# An antibody Fv against an Smr/MutS family protein

## The covered surface

The binder covered the target's N-terminal segment, the loop following it, one face of the adjoining helix and the edges of nearby loops. The target was an Smr/MutS family protein from Beijerinckiaceae, possibly a single domain of it. All structures and binding effects described here came from computation, not experiment.

Target: MIDLHGLRRQEAFIALRHFLSRAQRDGARLVLVVTGKGERGGAEDAESGVLRRNVPHWLRAAEYNAIVVGFEEATRSHGGAGALYVRLRRRDRAPRGMQSP

Starting Fv: VH: EVQLVESGGGLVQPGGSLRLSCAASGFSFGNDHMHWVRQAPGKGLEWVARIIPIGNIIRYADSVKGRFTISADTSKNTAYLQMNSLRAEDTAVYYCSRRLLTPSGYLFVWGQGTLVTVSS VL: DIQMTQSPSSLSASVGDRVTITCRASQDISSYLAWYQQKPGKAPKLLIYSASTLQSGVPSRFSGSRSGTDFTLTISSLQPEDFATYYCQQDYDSSLTFGQGTKVEIK

Modelled complex:
Amino acid sequence: MIDLHGLRRQEAFIALRHFLSRAQRDGARLVLVVTGKGERGGAEDAESGVLRRNVPHWLRAAEYNAIVVGFEEATRSHGGAGALYVRLRRRDRAPRGMQSP
Amino acid sequence: EVQLVESGGGLVQPGGSLRLSCAASGFSFGNDHMHWVRQAPGKGLEWVARIIPIGNIIRYADSVKGRFTISADTSKNTAYLQMNSLRAEDTAVYYCSRRLLTPSGYLFVWGQGTLVTVSS
Amino acid sequence: DIQMTQSPSSLSASVGDRVTITCRASQDISSYLAWYQQKPGKAPKLLIYSASTLQSGVPSRFSGSRSGTDFTLTISSLQPEDFATYYCQQDYDSSLTFGQGTKVEIK
């Protein structure tokens, strides 16, 4: 699992990409991604809610087609944080370059 | 059992350099938030830096930015703090700390600290 | 940029007293606040995380609460082992901003 809460948007994007690519390479089929609690973050310094809104959009982008089958909100509290279960696509054993955003 | 052990502290002159290590045992590695926190004698706790080794995601406190470098070697389960251009105000006990997300909540692990003394 | 303002900086109390320590965050941090106890020569010990969740092995006389950006640590009946310094710490933005600490001393 990975906890993205408190990361800035660009940091979270980079961390998520590396995490999912490595998890797929390691044969994981289902992983947990924590995006954080809050919804109503102020626009100033707060990243509150930014990741909860953006991570689903990132996972739907074409760059994840080879990695992500689907995702859904976690239904029970995992420490009360917003979280996604992400289903990963099976990967062949042949080494390939990673798809960049 | 999860443990963190700091090493590399000592006496150094102003303007000098020192490298701290934080060896982790009882867990693996890479997705967690790893922090350095310091405490000057008789003072409070001050956050210094954080790394998330996956993706090399790094932040520094303003007081050390440009002088300190945090890094990690996941194959050795070790984080590092390279401290350059040391000043008297950098004198402190340096702790490494880990924020671990578990199914039952967060686990915060601290080492016992290593003393850095910057003195002319 | 998140500032944690902790009060009081010190207090004197007797065994059995109720002790209340407060922290105010400079912005919304949701419930991403932890409370630590530290005794001289030792690393900080986690008491409470997520504002109100008691860490395993911590006595139930410790409790935490949140009202907006105001956070409170309460010790319902102070024990001799509770004389220590207490710190709040935000974990909202993945930096560990601490309050300046509250020293709890024997009266």
């Amino acid at each position: 699992m990975i906890d993205l809460h408190g990361l800035r948007r660009q940091e979270a994007f980079i961390a998520l990409r590396h995490f999912l690519s490595r998890a797929q390479r390691d044969g994981a089929r289902l992983v947990l991604v924590v995006t954080g609690k809050g919804e109503r973050g102020g626009a100033e310094d707060a990243e509150s809610g930014v990741l909860r809104r953006n991570v689903p959009h990132w996972l739907r982008a074409a760059e994840y087609n080879a990695i992500v089958v689907g995702f859904e909100e976690a239904t029970r509290s995992h420490g009360g944080a917003g979280a996604l279960y992400v289903r990963l696509r099976r990967r062949d054993r042949a080494p390939r370059g990673m798809q960049s955003p | 059992e999860v443990q963190l052990v700091e090493s590399g502290g000592g006496l150094v002159q102003p303007g000098g350099s020192l490298r701290l290590s934080c060896a982790a045992s009882g867990f693996s590695f890479g997705n967690d938030h790893m922090h350095w926190v310091r405490q000057a004698p008789g003072k409070g706790l001050e956050w210094v830096a954080r790394i998330i080794p996956i993706g090399n995601i790094i932040r520094y406190a303003d007081s050390v930015k440009g002088r300190f470098t945090i890094s990690a070697d996941t194959s050795k389960n070790t984080a590092y703090l390279q401290m350059n251009s040391l000043r008297a105000e950098d004198t402190a006990v340096y702790y490494c700390s880990r924020r671990l997300l578990t199914p039952s909540g967060y686990l915060f692990v601290w080492g016992q600290g290593t003393l850095v003394t910057v003195s002319s | 940029d998140i500032q944690m303002t902790q009060s009081p900086s010190s207090l004197s109390a007797s065994v059995g007293d109720r002790v209340t320590i407060t922290c105010r965050a400079s912005q919304d941090i949701s419930s991403y606040l932890a409370w630590y106890q530290q005794k001289p020569g030792k690393a900080p010990k986690l008491l409470i995380y997520s504002a109100s969740t008691l860490q395993s092995g911590v006595p139930s006389r410790f409790s935490g609460s949140r009202s907006g950006t105001d956070f409170t640590l309460t010790i319902s009946s102070l024990q001799p082992e509770d004389f220590a310094t207490y710190y709040c710490q935000q974990d909202y933005d993945s930096s560990l901003t601490f309050g300046q600490g509250t020293k709890v001393e024997i009266k």

H: and L: mark the binder's heavy and light chains, each numbered sequentially, and unprefixed residues belong to the target. Each trial modified the incumbent, the best design up to that point.

## CDR-H2 and its surroundings

Trial 1 combined H:R50E, H:I54V and H:R99Y. The arginines had formed salt bridges, H:R50 with E11 and H:R99 with D3, while H:I54 lay against H18, F19 and R22. Predicted affinity decreased sharply, and the model found no reliable pose. Removing both positive partners and placing an acid near E11 probably contributed.

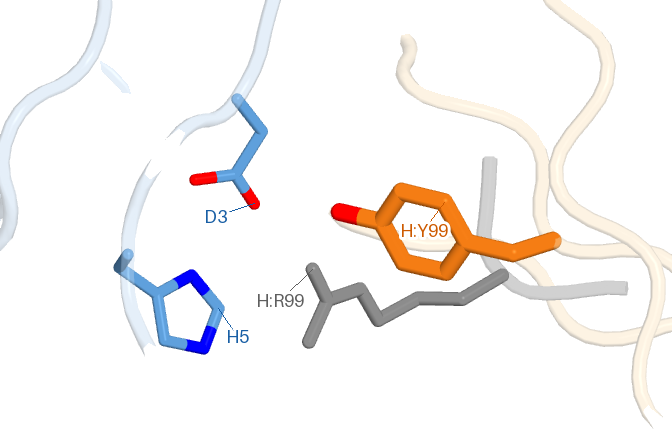
H:R99Y overlaid on the earlier pose near D3 and H5, with the old side chain gray, the new one orange and target residues blue. Throughout, dashed lines are the polar contacts of just the one model drawn; the description keeps to bonds found in a majority of the models.

Trial 2 made H:I54T, L:S31A, L:D93W and L:S94G. Besides the helix contact of H:I54, this involved a hydrogen bond from L:S31 to K37 and contacts of L:D93 (faint) and L:S94 with G6. The variant scored far below the incumbent and lacked a dependable pose. Threonine may have offered F19 too little nonpolar surface, although the light-chain changes could equally have been responsible.

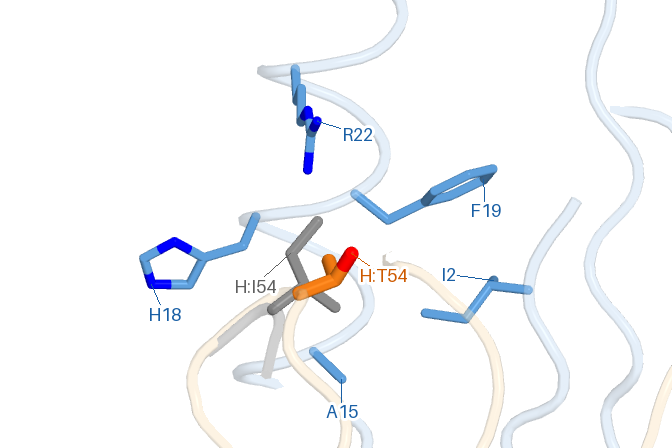
H:I54T beside H18, F19 and R22.

In trial 3, H:R50D replaced the partner of E11, while H:G55T, L:S50L and L:D93K altered residues that grazed I14 and H18, K37, and G6, respectively. Computed binding went down steeply, leaving the placement uncertain. Aspartate would be expected to repel E11, and threonine may have crowded the helix.

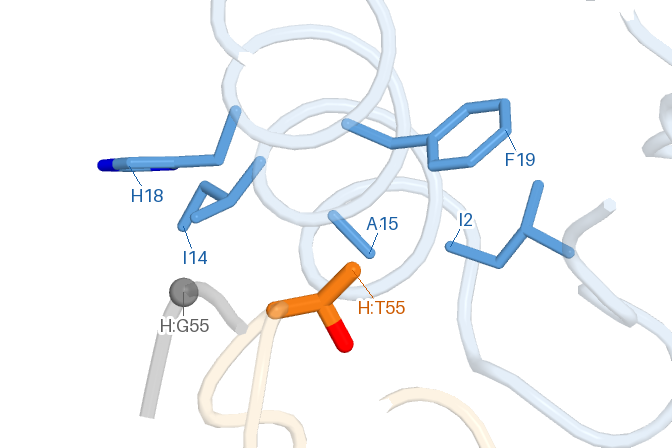
H:G55T overlaid on the earlier pose near I14 and H18.

Trial 4 introduced H:G30L, H:I57V, H:I58T and H:P103R. H:G30 had no lasting contact, H:I57 rested on E11 and I14, H:I58 brushed E11, and H:P103 lay against M1. Predicted affinity increased, and all four were carried forward. H:L30 now reached R22, H:V57 added A15, and H:T58 still brushed E11. H:R103 left M1 for light contact with S77 and G79, and the hydrogen bond from H:R99 to H5 moved to that residue's backbone. Broader nonpolar coverage of the helix plausibly helped, but no substitution was tested alone.

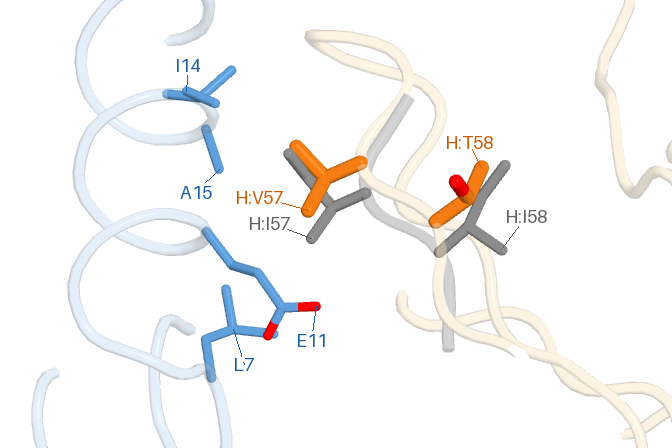
H:I57V and H:I58T near E11, I14 and A15.

## CDR-H3 and neighbouring loops

Trial 5 comprised H:R50S, H:I52L, H:R99F and H:L101I, changing both salt-bridging arginines and the residues against L7 and V34. The variant was predicted to bind much more weakly, with no settled orientation. Neither serine nor phenylalanine can pair with an acid's charge, which suggested that removing the arginines was costly even without introducing repulsion.

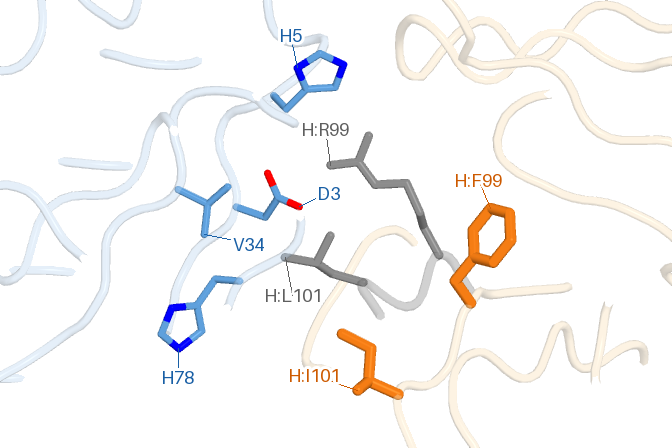
H:L101I and H:R99F overlaid on the earlier pose near D3, H5, V34 and H78.

Trial 6 tested H:I54D, H:S104E and L:Y32F. H:I54 had covered the helix, H:S104 had no regular partner, and L:Y32 had touched H5 and K37, hydrogen-bonding to the latter's backbone. A large decrease in predicted affinity followed, and the pose became unreliable. Burying aspartate against F19 was a likely penalty, as was losing the tyrosine hydroxyl.

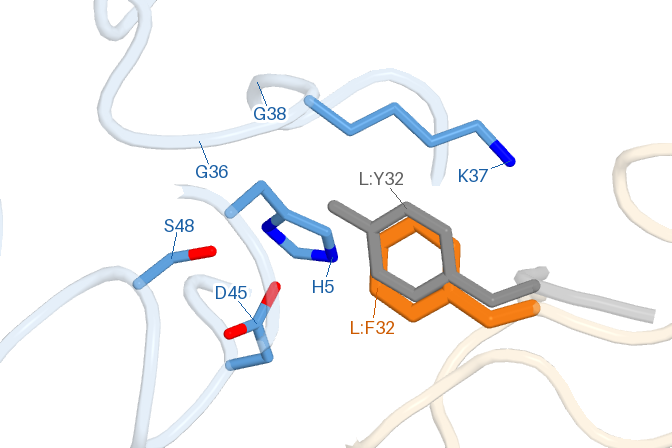
L:Y32F overlaid on the earlier pose near H5 and K37.

## The helix face

Trial 7 brought together H:V57N, H:T58R, H:R59E and H:G105R. H:V57 had covered E11, I14 and A15, H:T58 had skimmed E11, H:R59 had lain against the like-charged R8, and H:G105 had no stable contact. The design scored well below the incumbent and could not be placed with confidence. Glutamate might have complemented R8, but any benefit was apparently outweighed, perhaps by polar asparagine facing I14 and A15.

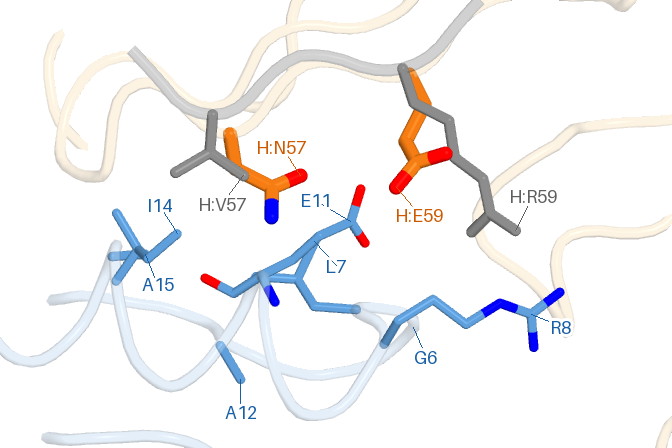
H:V57N and H:R59E overlaid on the earlier pose near R8, E11, I14 and A15.

In trial 8, H:N31H changed a residue resting on F19, while H:V57D and H:R59K revisited the contacts with the helix and R8. Computed binding fell a long way, and no trustworthy pose emerged. Aspartate at H:57 would have put a charge beside both E11 and nonpolar side chains, a poor match on either count.

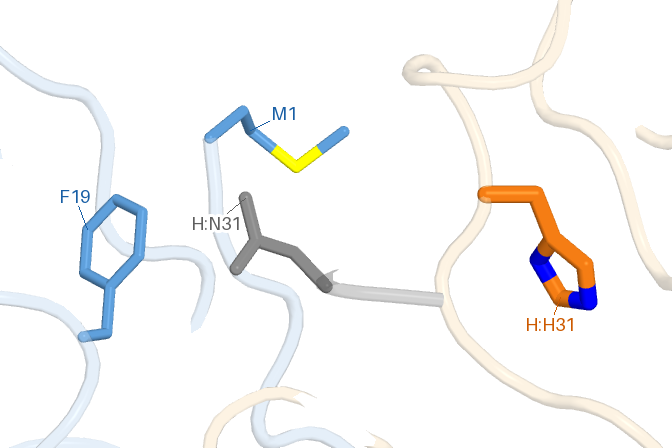
H:N31H overlaid on the earlier pose near M1 and F19.

Trial 9 paired H:I54M, at the contact with H18, F19 and R22, with H:G55V, where glycine had just reached I14 and H18. Predicted affinity decreased greatly, with the binding mode unresolved. Both replacements were nonpolar, so hydrophobicity alone appeared insufficient. This turn may need isoleucine's shape, glycine's backbone freedom, or both.

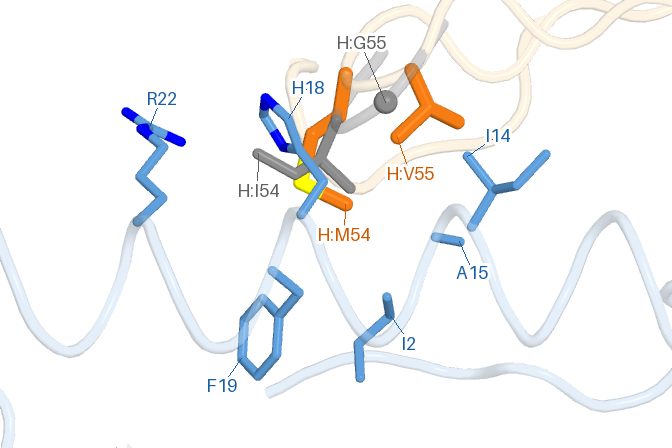
H:I54M and H:G55V beside I14, H18, F19 and R22.

## Around the N-terminal loop

Trial 10 made H:L107I and L:D91N. The leucine had no persistent target contact, and the aspartate had touched H5 only lightly. The variant scored above the incumbent and replaced it. Neither position gained a contact, and L:Y92 lost one with D45, so the contacts did not explain the gain. Removing a negative charge from the vicinity of acidic D3 was one possibility.

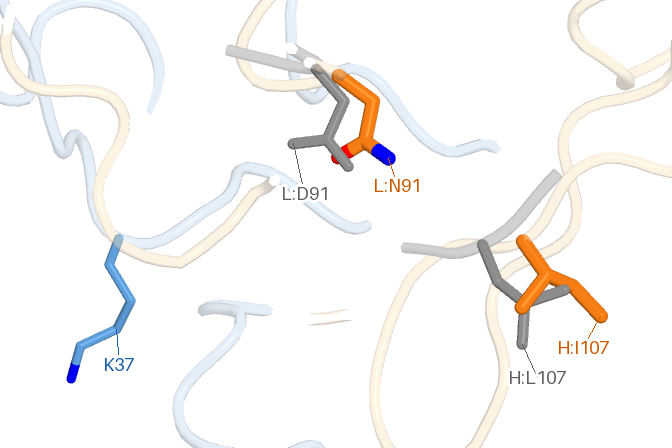
L:D91N and H:L107I, with K37 shown.

Trial 11 combined H:H33N, H:Y106Q and L:N91H. H:H33 had hydrogen-bonded to the D3 backbone and touched L7, H:Y106 had hydrogen-bonded to D3 while lying against it and H5, and L:N91 had grazed H5. Much weaker binding was predicted, without a credible pose. Asparagine and glutamine can form hydrogen bonds, but probably could not reproduce the reach and packing of the rings.

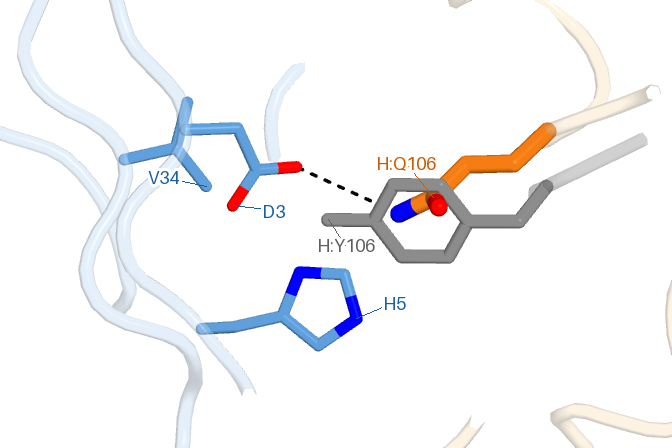
H:Y106Q near D3, H5 and V34.

Trial 12 applied H:M34I, H:S104R and L:S95A to residues that had no consistent target contact. Computed binding went up, making this variant the incumbent. H:R104 lightly touched G79 and the unchanged L:S94 regained contact with G6, while H:I34 and L:A95 stayed clear of the target. Better support for the binding loops was a possible, unproven explanation.

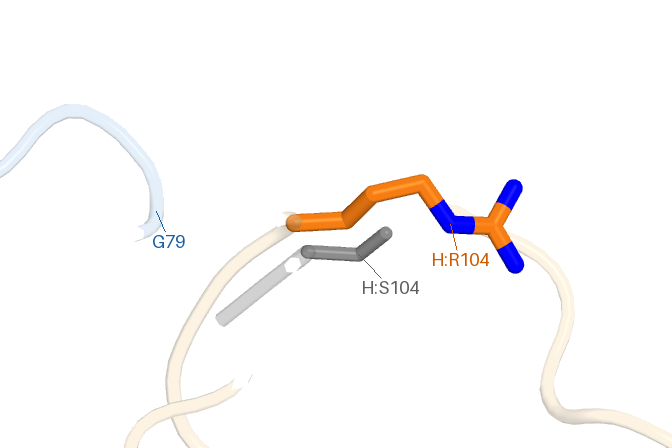
H:S104R beside G79.

## Across the interface

Trial 13 tested H:H33K, H:V57W and L:D28K. The histidine had engaged D3 and L7, the valine had sat on E11, I14 and A15, and the aspartate had no lasting partner. The variant scored far lower, and its placement was doubtful. Tryptophan may have been too large for a site that accommodated valine and isoleucine, and flexible lysine may have been a poor stand-in for the histidine ring.

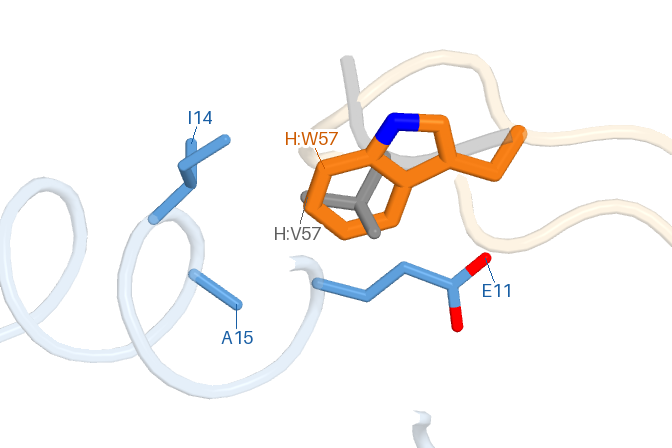
H:V57W against E11, I14 and A15.

Trial 14 made H:R99L, L:Y32T and L:S94A. H:R99 had paired with D3 and hydrogen-bonded to the H5 backbone, L:Y32 had rested on H5, and L:S94 had bonded to G6 through both backbone and side chain. Predicted affinity decreased, although a pose was retained. H:L99 only skimmed H5, L:T32 touched K37 instead of H5, and L:A94 kept its packing and backbone bond to G6 but lacked the hydroxyl. H:Y106 gained a hydrogen bond to H5, which apparently did not offset the lost polar interactions.

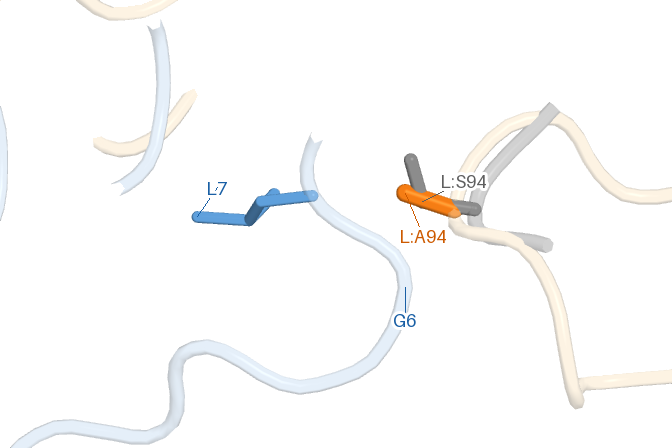
L:S94A near G6 and L7.

Trial 15 introduced H:G55Y and H:G105Y, where the glycines had made slight contact with I14 and H18, and with G79, respectively. Computed binding dropped heavily, and no convincing pose remained. The rings may have crowded the target or distorted their loops, consistent with the other replacements of these glycines.

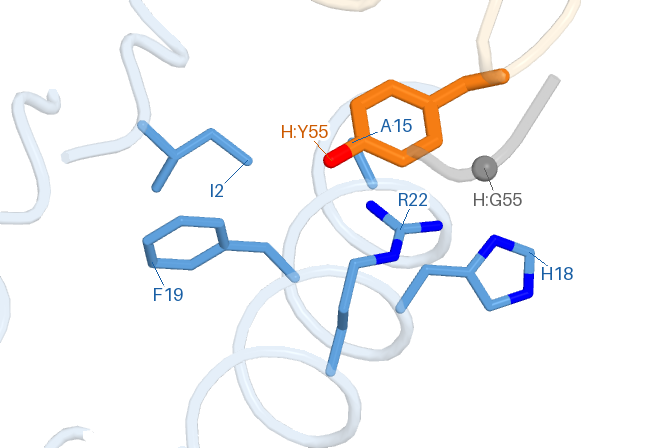
H:G55Y near A15, H18 and F19.

## The resulting interface

The best design came from trial 12 and carried H:G30L, H:M34I, H:I57V, H:I58T, H:P103R, H:S104R, H:L107I, L:D91N and L:S95A. It scored far above the starting Fv, with a confidently modelled interface.

Final Fv: VH: EVQLVESGGGLVQPGGSLRLSCAASGFSFLNDHIHWVRQAPGKGLEWVARIIPIGNVTRYADSVKGRFTISADTSKNTAYLQMNSLRAEDTAVYYCSRRLLTRRGYIFVWGQGTLVTVSS VL: DIQMTQSPSSLSASVGDRVTITCRASQDISSYLAWYQQKPGKAPKLLIYSASTLQSGVPSRFSGSRSGTDFTLTISSLQPEDFATYYCQQNYDSALTFGQGTKVEIK

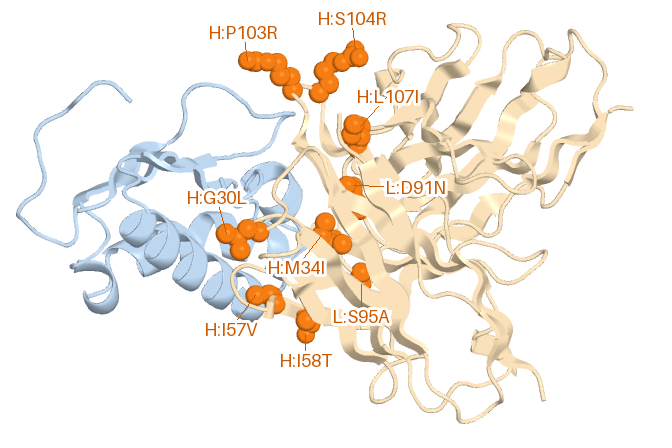
The final complex, with the target pale blue, the binder pale orange and side chains differing from the start as orange spheres.

Because substitutions were always grouped, preferences at single positions remained inferences. The predictions favored arginines at H:50 and H:99, opposite E11 and D3. Along the N-terminal segment they favored the hydrogen-bonding rings of H:H33 and H:Y106, L:Y32 against H5, neutral L:N91, and the hydroxyl of L:S94 at G6. Aliphatic side chains suited the rest of the surface: H:L30 on R22, H:I52 on L7, H:I54 on H18 and F19, H:V57 on I14 and A15, and H:L101 on V34 and H78. CDR-H3 also met G79 through backbone hydrogen bonds from H:T102 and H:R103.

The predictions disfavored designs that removed the salt-bridging arginines, placed acids near E11, put polar or bulkier residues at H:54 or H:57, or added side chains at H:G55 or H:G105. They favored keeping the central contacts intact while adjusting the rim and the residues behind it.